# Editing a minibinder along the strand edge of an AlkB family protein

The surface this binder covered was the edge of a beta sheet, where backbone hydrogen-bonding groups lay among nonpolar side chains. It belonged to a bacterial alpha-ketoglutarate-dependent dioxygenase of the AlkB family. Every structure and binding outcome here came from computation rather than measurement.

Target sequence: ARCESLANTPFNSVLENLYRDGQDSMGWHQDNEPELGRNPVIASLNLGDTRRFVLRNLHCKTQIEYELGHGALLIMAGELQHHWRHCVPKTAKPKGERINLTFRHILNY

Starting 73-residue minibinder: QYIIYRLNGLEIDLERGIFLLRGEDAIRDLPEILRRLMELRADLEEAESEEEERAAQQRFFEAIERIRRRRRQ

Modelled complex:
């Protein structure tokens, strides 16, 4: 597959995360570091096996879950990072590899 | 103003700030999709009424739909 470089978008940072199997995970967090700005736009591209992605509200017990498979693009924008945390939970189910590419804009880069 | 659109692999929840595109079309068209998303964000920041917000949302949906159709030959 071909991907255009970051120079063709307003995004200037990419993080690559490899999940080798179901035991690799991403703990609960928010993308709210100051260098990302107040209302960051985060674009998360998923390649490979399907993993669950969970959003949990900080103020109540509401939870949203997605199964993000190959080619899924998840965009988190607006005030989402002020009210929700997210994770990719571990699973005992057999899973192949997954690569996540997270595109972000770093202020004053 | 809670809007959720669910079409063949596209889900949008503007209140929560969530856009989800499923399927390999996102890989192929990623830069153009991201440009359109940034245009929508700018339009929403400048909007002064619900009517302007809906118009911006509609332009975005139409642009994404055109991208998906153009690439399905």
């Amino acid at each position: 597959a071909r991907c255009e470089s970051l120079a063709n978008t307003p995004f200037n940072s990419v993080l690559e995360n490899l999940y080798r199997d179901g035991q690799d995970s991403m703990g609960w967090h928010q993308d709210n570091e100051p260098e990302l700005g107040r209302n960051p736009v985060i674009a998360s591209l998923n390649l490979g096996d399907t993993r669950r992605f969970v959003l949990r509200n900080l103020h109540c017990k509401t939870q949203i879950e997605y199964e993000l498979g190959h080619g899924a693009l998840l965009i988190m924008a607006g005030e989402l990072q002020h009210h929700w945390r997210h994770c990719v939970p571990k699973t005992a189910k057999p899973k192949g590899e997954r690569i996540n590419l997270t595109f972000r804009h770093i202020l004053n880069y | 103003q809670y809007i959720i659109y669910r079409l063949n692999g596209l889900e949008i929840d503007l209140e929560r700030g969530i856009f989800l595109l499923r399927g390999e079309d996102a890989i192929r068209d990623l830069p153009e999709i991201l440009r359109r998303l940034m245009e929508l964000r700018a339009d929403l920041e400048e909007a002064e009424s619900e009517e302007e917000e809906r118009a911006a949302q509609q332009r975005f949906f139409e642009a994404i739909e055109r991208i998906r159709r153009r690439r399905r030959q």

At the start, the binder's third strand paired with the target's edge, residues 17, 19 and 21 making backbone hydrogen bonds to target A77, I75 and L73. The binder's first helix lay alongside.

## N8G and R22Q

The first variant modeled was N8G with R22Q, and it appeared to enhance binding. In the loop after the strand, Q22 kept arginine's hydrogen bond to the target's E67 backbone and added contact with target A72. Binder position 8 had no steady contact before or after, making Q22 the likelier contributor, though neither change was tried alone. Both were carried forward.

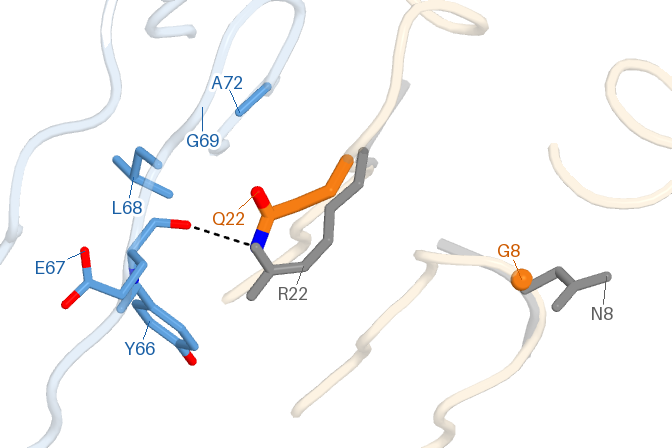
R22Q and N8G with target E67 and A72; old side chains are gray, new ones orange and target residues blue. Only one of the repeated predictions is pictured each time, with dashes for its possible hydrogen bonds; some don't hold up in repeat predictions, and the text doesn't count them.

## G17R and R41I

With G17R and R41I, the binder was predicted to bind far more strongly than the current lead. R17 kept the backbone bond to target A77 and gained contact with A77 and G78. On the helix, position 41 traded arginine against target V41 for isoleucine against target I75, plausibly a better match for a nonpolar patch. The two changes joined the lead together.

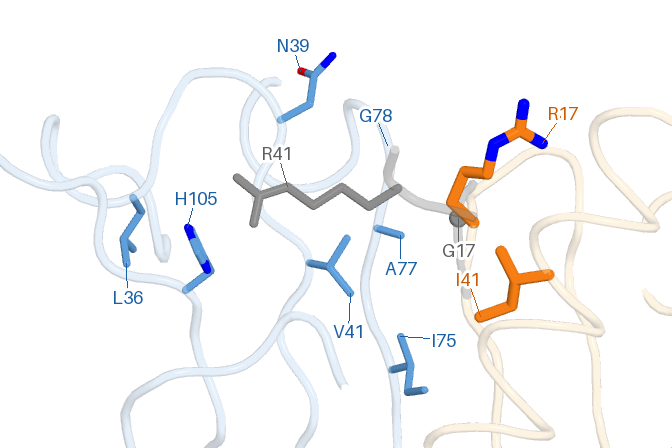
G17R and R41I with target V41, I75, A77 and G78.

## I18V and L34K

After I18V and L34K, the modeled grip was far looser than the current lead's. Binder I18 had rested against target L55, Y66 and L80, and the helix's L34 against target F11 and L73. The variant could not be placed reliably, but shortening one side chain and charging the other probably suited these oily patches poorly.

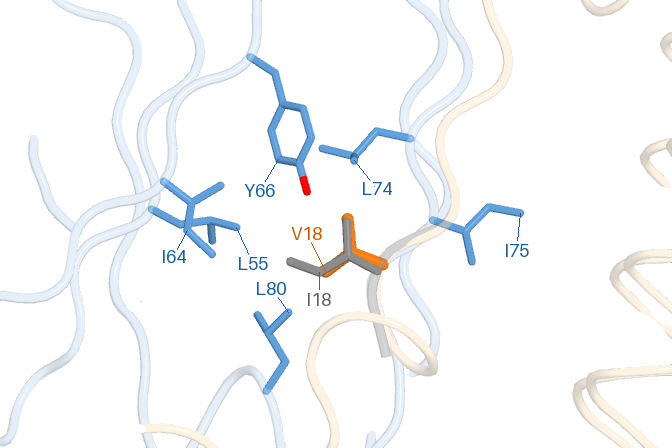
I18V with target L55, Y66 and L80.

## L20E and P31A

Modeling L20E with P31A suggested severely impaired binding. The strand's L20 had nestled among target Y66, L68 and L74, whereas the helix's P31 only grazed target S5 and T9. No dependable arrangement emerged. Burying a carboxylate among nonpolar groups was a likely cost, though the proline's removal could also have mattered.

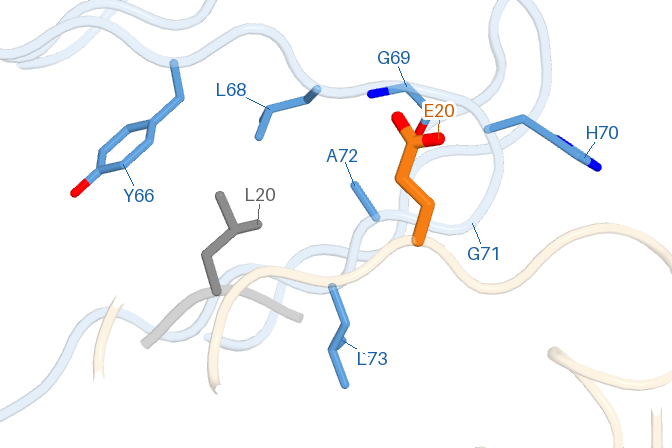
L20E, overlaid on the earlier design's pose, with target Y66 and L68.

## L20F, L34K and R35Q

Changed by L20F, L34K and R35Q, the binder was expected to bind much less strongly. Both leucines had occupied nonpolar patches, and binder R35 had hydrogen-bonded to the target's A7 backbone while touching target N8. With the new placement uncertain, extra bulk, misplaced charge and a lost bond all remained possible causes.

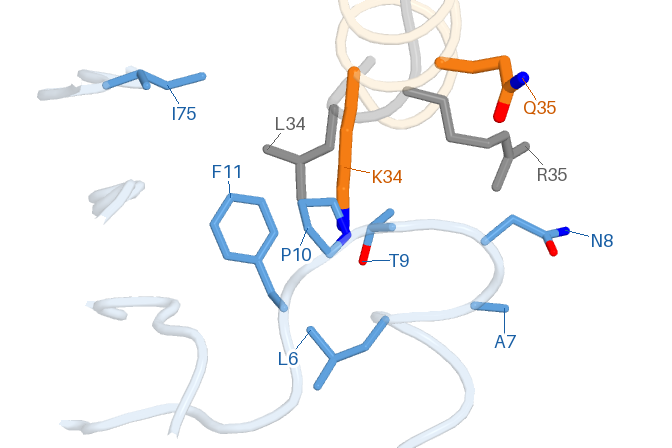
L34K and R35Q, overlaid on the earlier design's pose, with target A7, N8 and F11.

## R35Y and L37I

After R35Y and L37I, the predicted hold was about as tight as the current lead's. On the helix, Y35 gave up arginine's contacts, and I37 kept target I75 but left L73. The bond to target A7 therefore looked dispensable, although new helix contacts with target S5 and V41 may have compensated. The lead stayed unchanged.

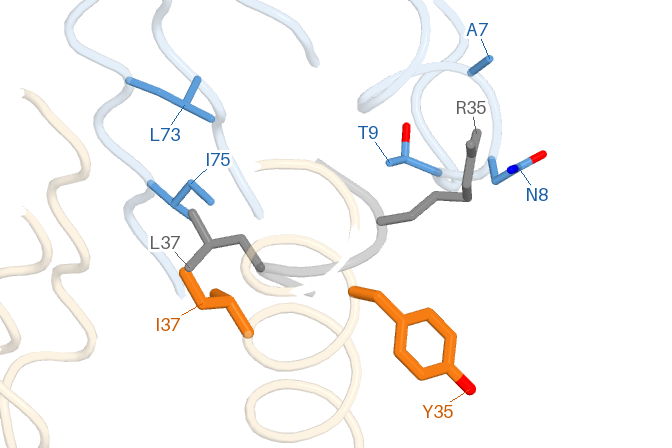
L37I and R35Y with target A7, L73 and I75.

## I18L and L20I

Next came I18L with L20I, which appeared in the model to weaken binding greatly. Binder L18 kept its neighbors and added target L74, but I20 no longer reached target L68, and the helix lost contacts too. Leucine and isoleucine differ only in branching, so side-chain shape seemed to matter along this strand.

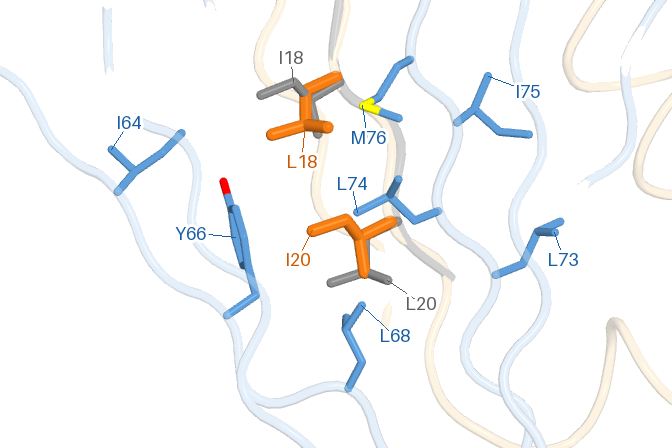
I18L and L20I with target Y66, L68 and L74.

## R17G, L20V and I27D

With R17G, L20V and I27D, computed binding was far weaker. G17 retained only its backbone bond, and V20 reached only target Y66. On the helix, D27 exchanged contacts with target L47, H70 and G71 for a salt bridge to target R2, which apparently could not repay the lost packing.

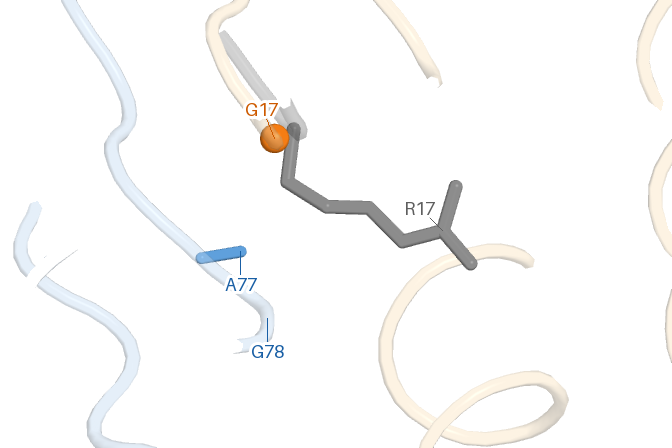
R17G with target A77 and G78.

## G23L and L34V

After G23L and L34V, the binder was predicted to hold on far more loosely. In the loop, L23 gained a backbone bond to target G71 and contact with target L73. However, the shorter V34 lost L73, and binder Q22 switched its hydrogen bond from target E67 to H70. The new contacts may have displaced more useful ones.

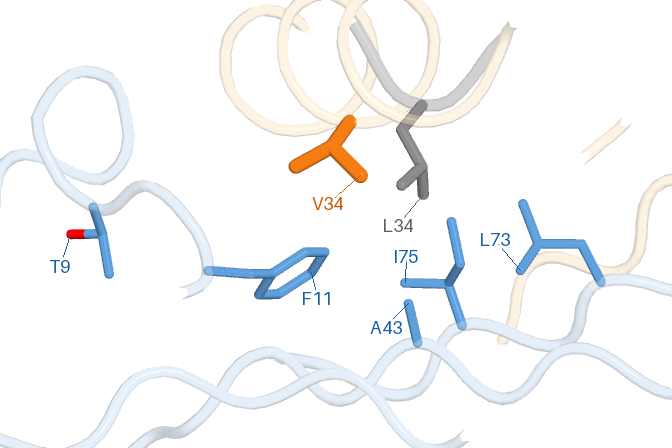
L34V with target F11 and L73.

## F19L and I27S

The model of F19L with I27S pointed to sharply impaired binding. L19 preserved both the backbone bond and the packing with target I75. S27 left isoleucine's partners for target L45, while binder L30 and I41 lost contacts. The smaller side chains may have unsettled the helix, despite new hydrogen bonds to target H70 and G71.

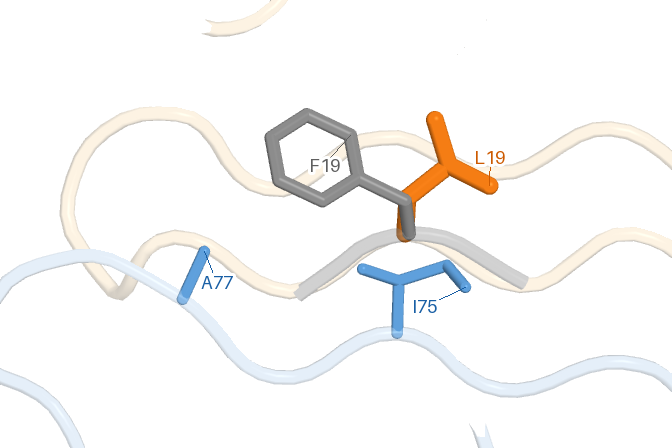
F19L with target I75 and A77.

## R17M and I41V

Carrying R17M and I41V, the binder was expected to bind much less strongly. R17 had lain against target A77 and G78, and I41 against target I75. These neighboring contacts may have secured one end of the interface, but the variant's position was too uncertain to show what gave way.

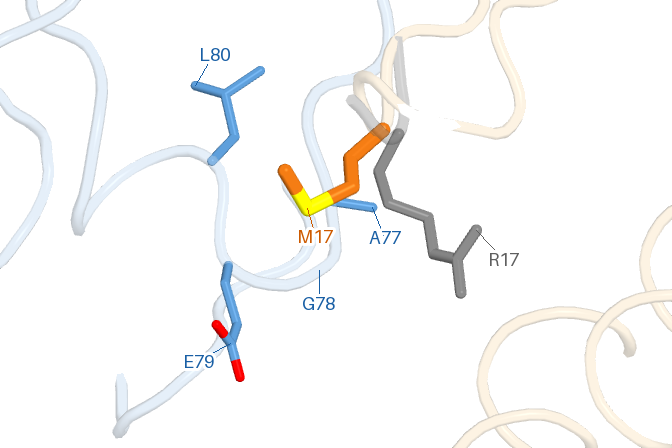
R17M with target A77 and G78.

## L21V, L37I and M38L

After L21V, L37I and M38L, the modeled hold was tighter than the current lead's. V21 kept its backbone bond to target L73, I37 stayed on target I75, and position 38 moved from target V41 to T9 and P10. Binder I41 now met target V41 and A77, suggesting a better-seated helix. No change was isolated, and all three entered the lead.

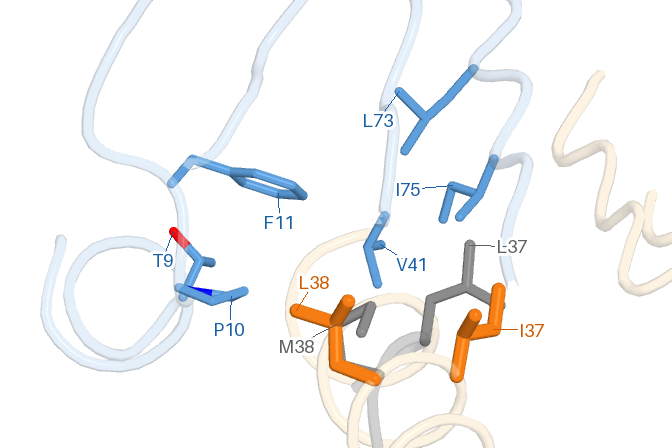
M38L and L37I with target T9, P10, V41 and I75.

## R16G, L20K and L34M

Modeled together, R16G, L20K and L34M appeared to impair binding severely. The loop's R16 had leaned on target I64 and W84, while L34 only brushed the target in this lead. No trustworthy placement emerged. Removing the arginine side chain and putting a charge in L20's nonpolar site were both plausible costs.

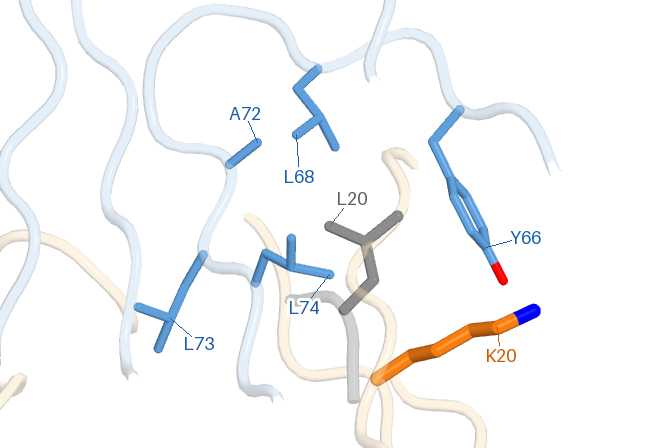
L20K with target Y66, L68 and L74.

## I27A and Q57E

With I27A and Q57E, the binder was predicted to bind about as strongly. A27 gave up target G71 and merely skimmed target R2, while position 57, on the second helix, had no steady contact either way. A large side chain at 27 seemed unnecessary in this lead, but neither change was kept.

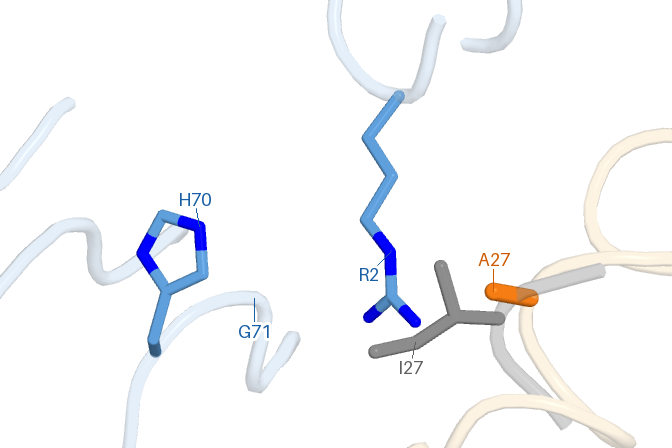
I27A with target R2, H70 and G71.

## L20R and E45Q

After L20R and E45Q, the computed grip was looser than the current lead's. R20 kept leucine's partners, perhaps through its long hydrocarbon stem, and hydrogen-bonded to the target's E67 backbone. However, binder Q22 lost its bonds to target E67 and G69, and the helix's Q45 lost glutamate's bond to target N39. Either loss could have contributed.

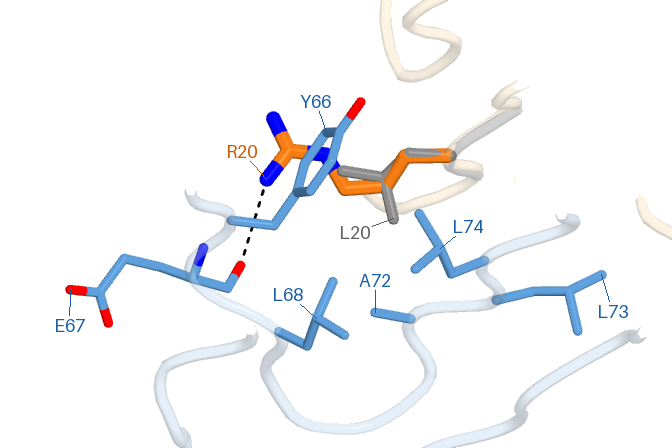
L20R with target Y66, E67, L68 and L74.

## F19M and E45S

In the model, F19M with E45S appeared to weaken binding greatly. F19 had covered target I75, and E45 had bonded to target N39. A flexible methionine and a short serine might have served those roles poorly, though no reliable structure was available to confirm it.

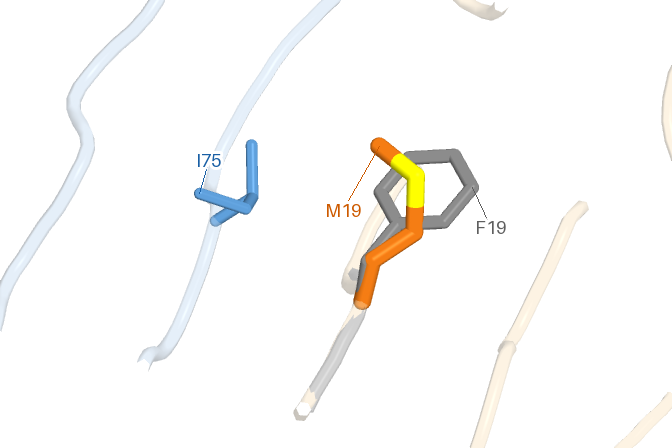
F19M with target I75.

## F19I, L20F and I41L

Given F19I, L20F and I41L, the binder was expected to bind far less strongly. All three positions kept their partners, and F20 added target A72. Yet binder Q22 lost its hydrogen bonds and I18 left target L55. The larger ring may have nudged the strand, although the contacts explained the size of the drop poorly.

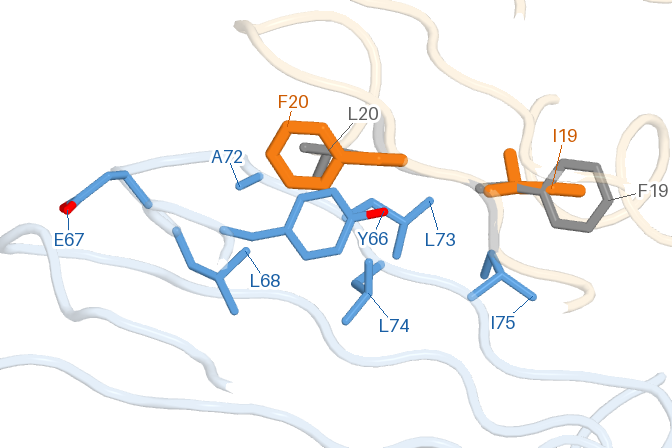
L20F and F19I with target Y66, L68, A72 and I75.

## R16A, V21A and L34P

After R16A, V21A and L34P, the predicted hold was far looser, with no convincing placement. Alanine probably could not match R16's reach to target I64 and W84. It also favors strands less than V21, which had paired with target L73, and proline at 34 risked breaking the helix.

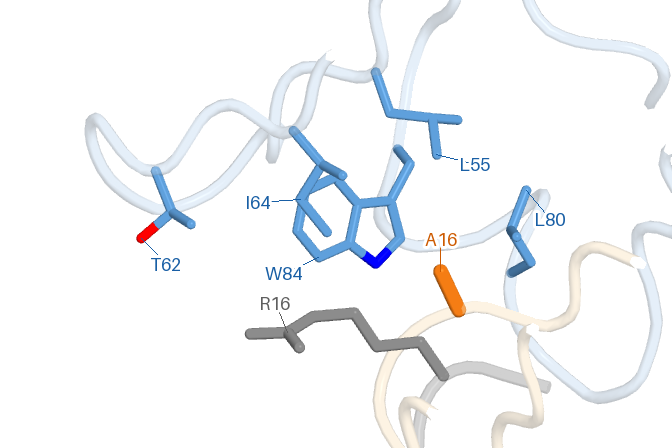
R16A with target I64 and W84.

## I37M and I41V

Modeling I37M with I41V indicated impaired binding. M37 added target L73 to its I75 contact, but the binder's smaller residue 41 kept only target A77, and E45 lost its bond to target N39. Losses farther along the helix apparently outweighed the gains.

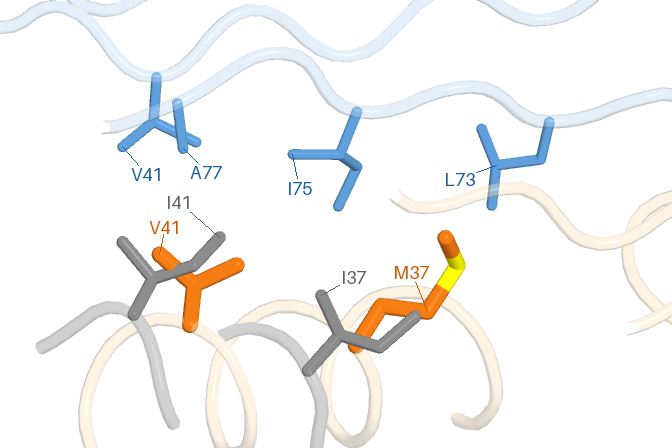
I41V and I37M with target V41, L73, I75 and A77.

## What this target wants from a binder

The best design combined N8G, G17R, L21V, R22Q, L37I, M38L and R41I. It had a confidently modeled interface and was predicted to bind far better than the start.

Final sequence: QYIIYRLGGLEIDLERRIFLVQGEDAIRDLPEILRRILELIADLEEAESEEEERAAQQRFFEAIERIRRRRRQ

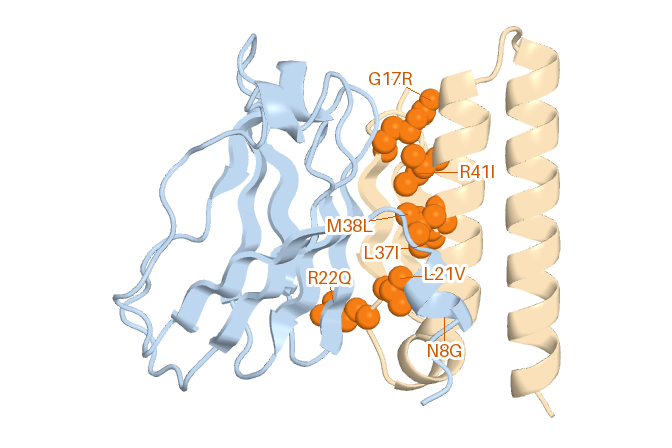
The final complex, with the target pale blue, the binder pale orange and side chains that differ from the start as orange spheres.

The predictions favored a strand paired with target L73, I75 and A77 and lined with well-fitted nonpolar side chains: isoleucine at 18 against target L55, Y66 and L80, phenylalanine at 19 over target I75, and leucine at 20 among target Y66, L68 and L74. Long arginines at 16 and 17 covered one end, and glutamine at 22 hydrogen-bonded to the target backbone at the other.

On the helix, they favored aliphatic side chains, with binder L30, I37, L38 and I41 spanning target L73, I75, P10 and V41, plus E45 reaching target N39. Positions 27 and 35 looked more tolerant, at least of alanine and tyrosine respectively.

The predictions argued against shrinking, reshaping or charging the nonpolar core. Every variant that replaced binder I18, F19, L20 or L34 fared worse, although each carried other changes too. Extra contacts often brought no predicted benefit when established packing or hydrogen bonds were lost in exchange.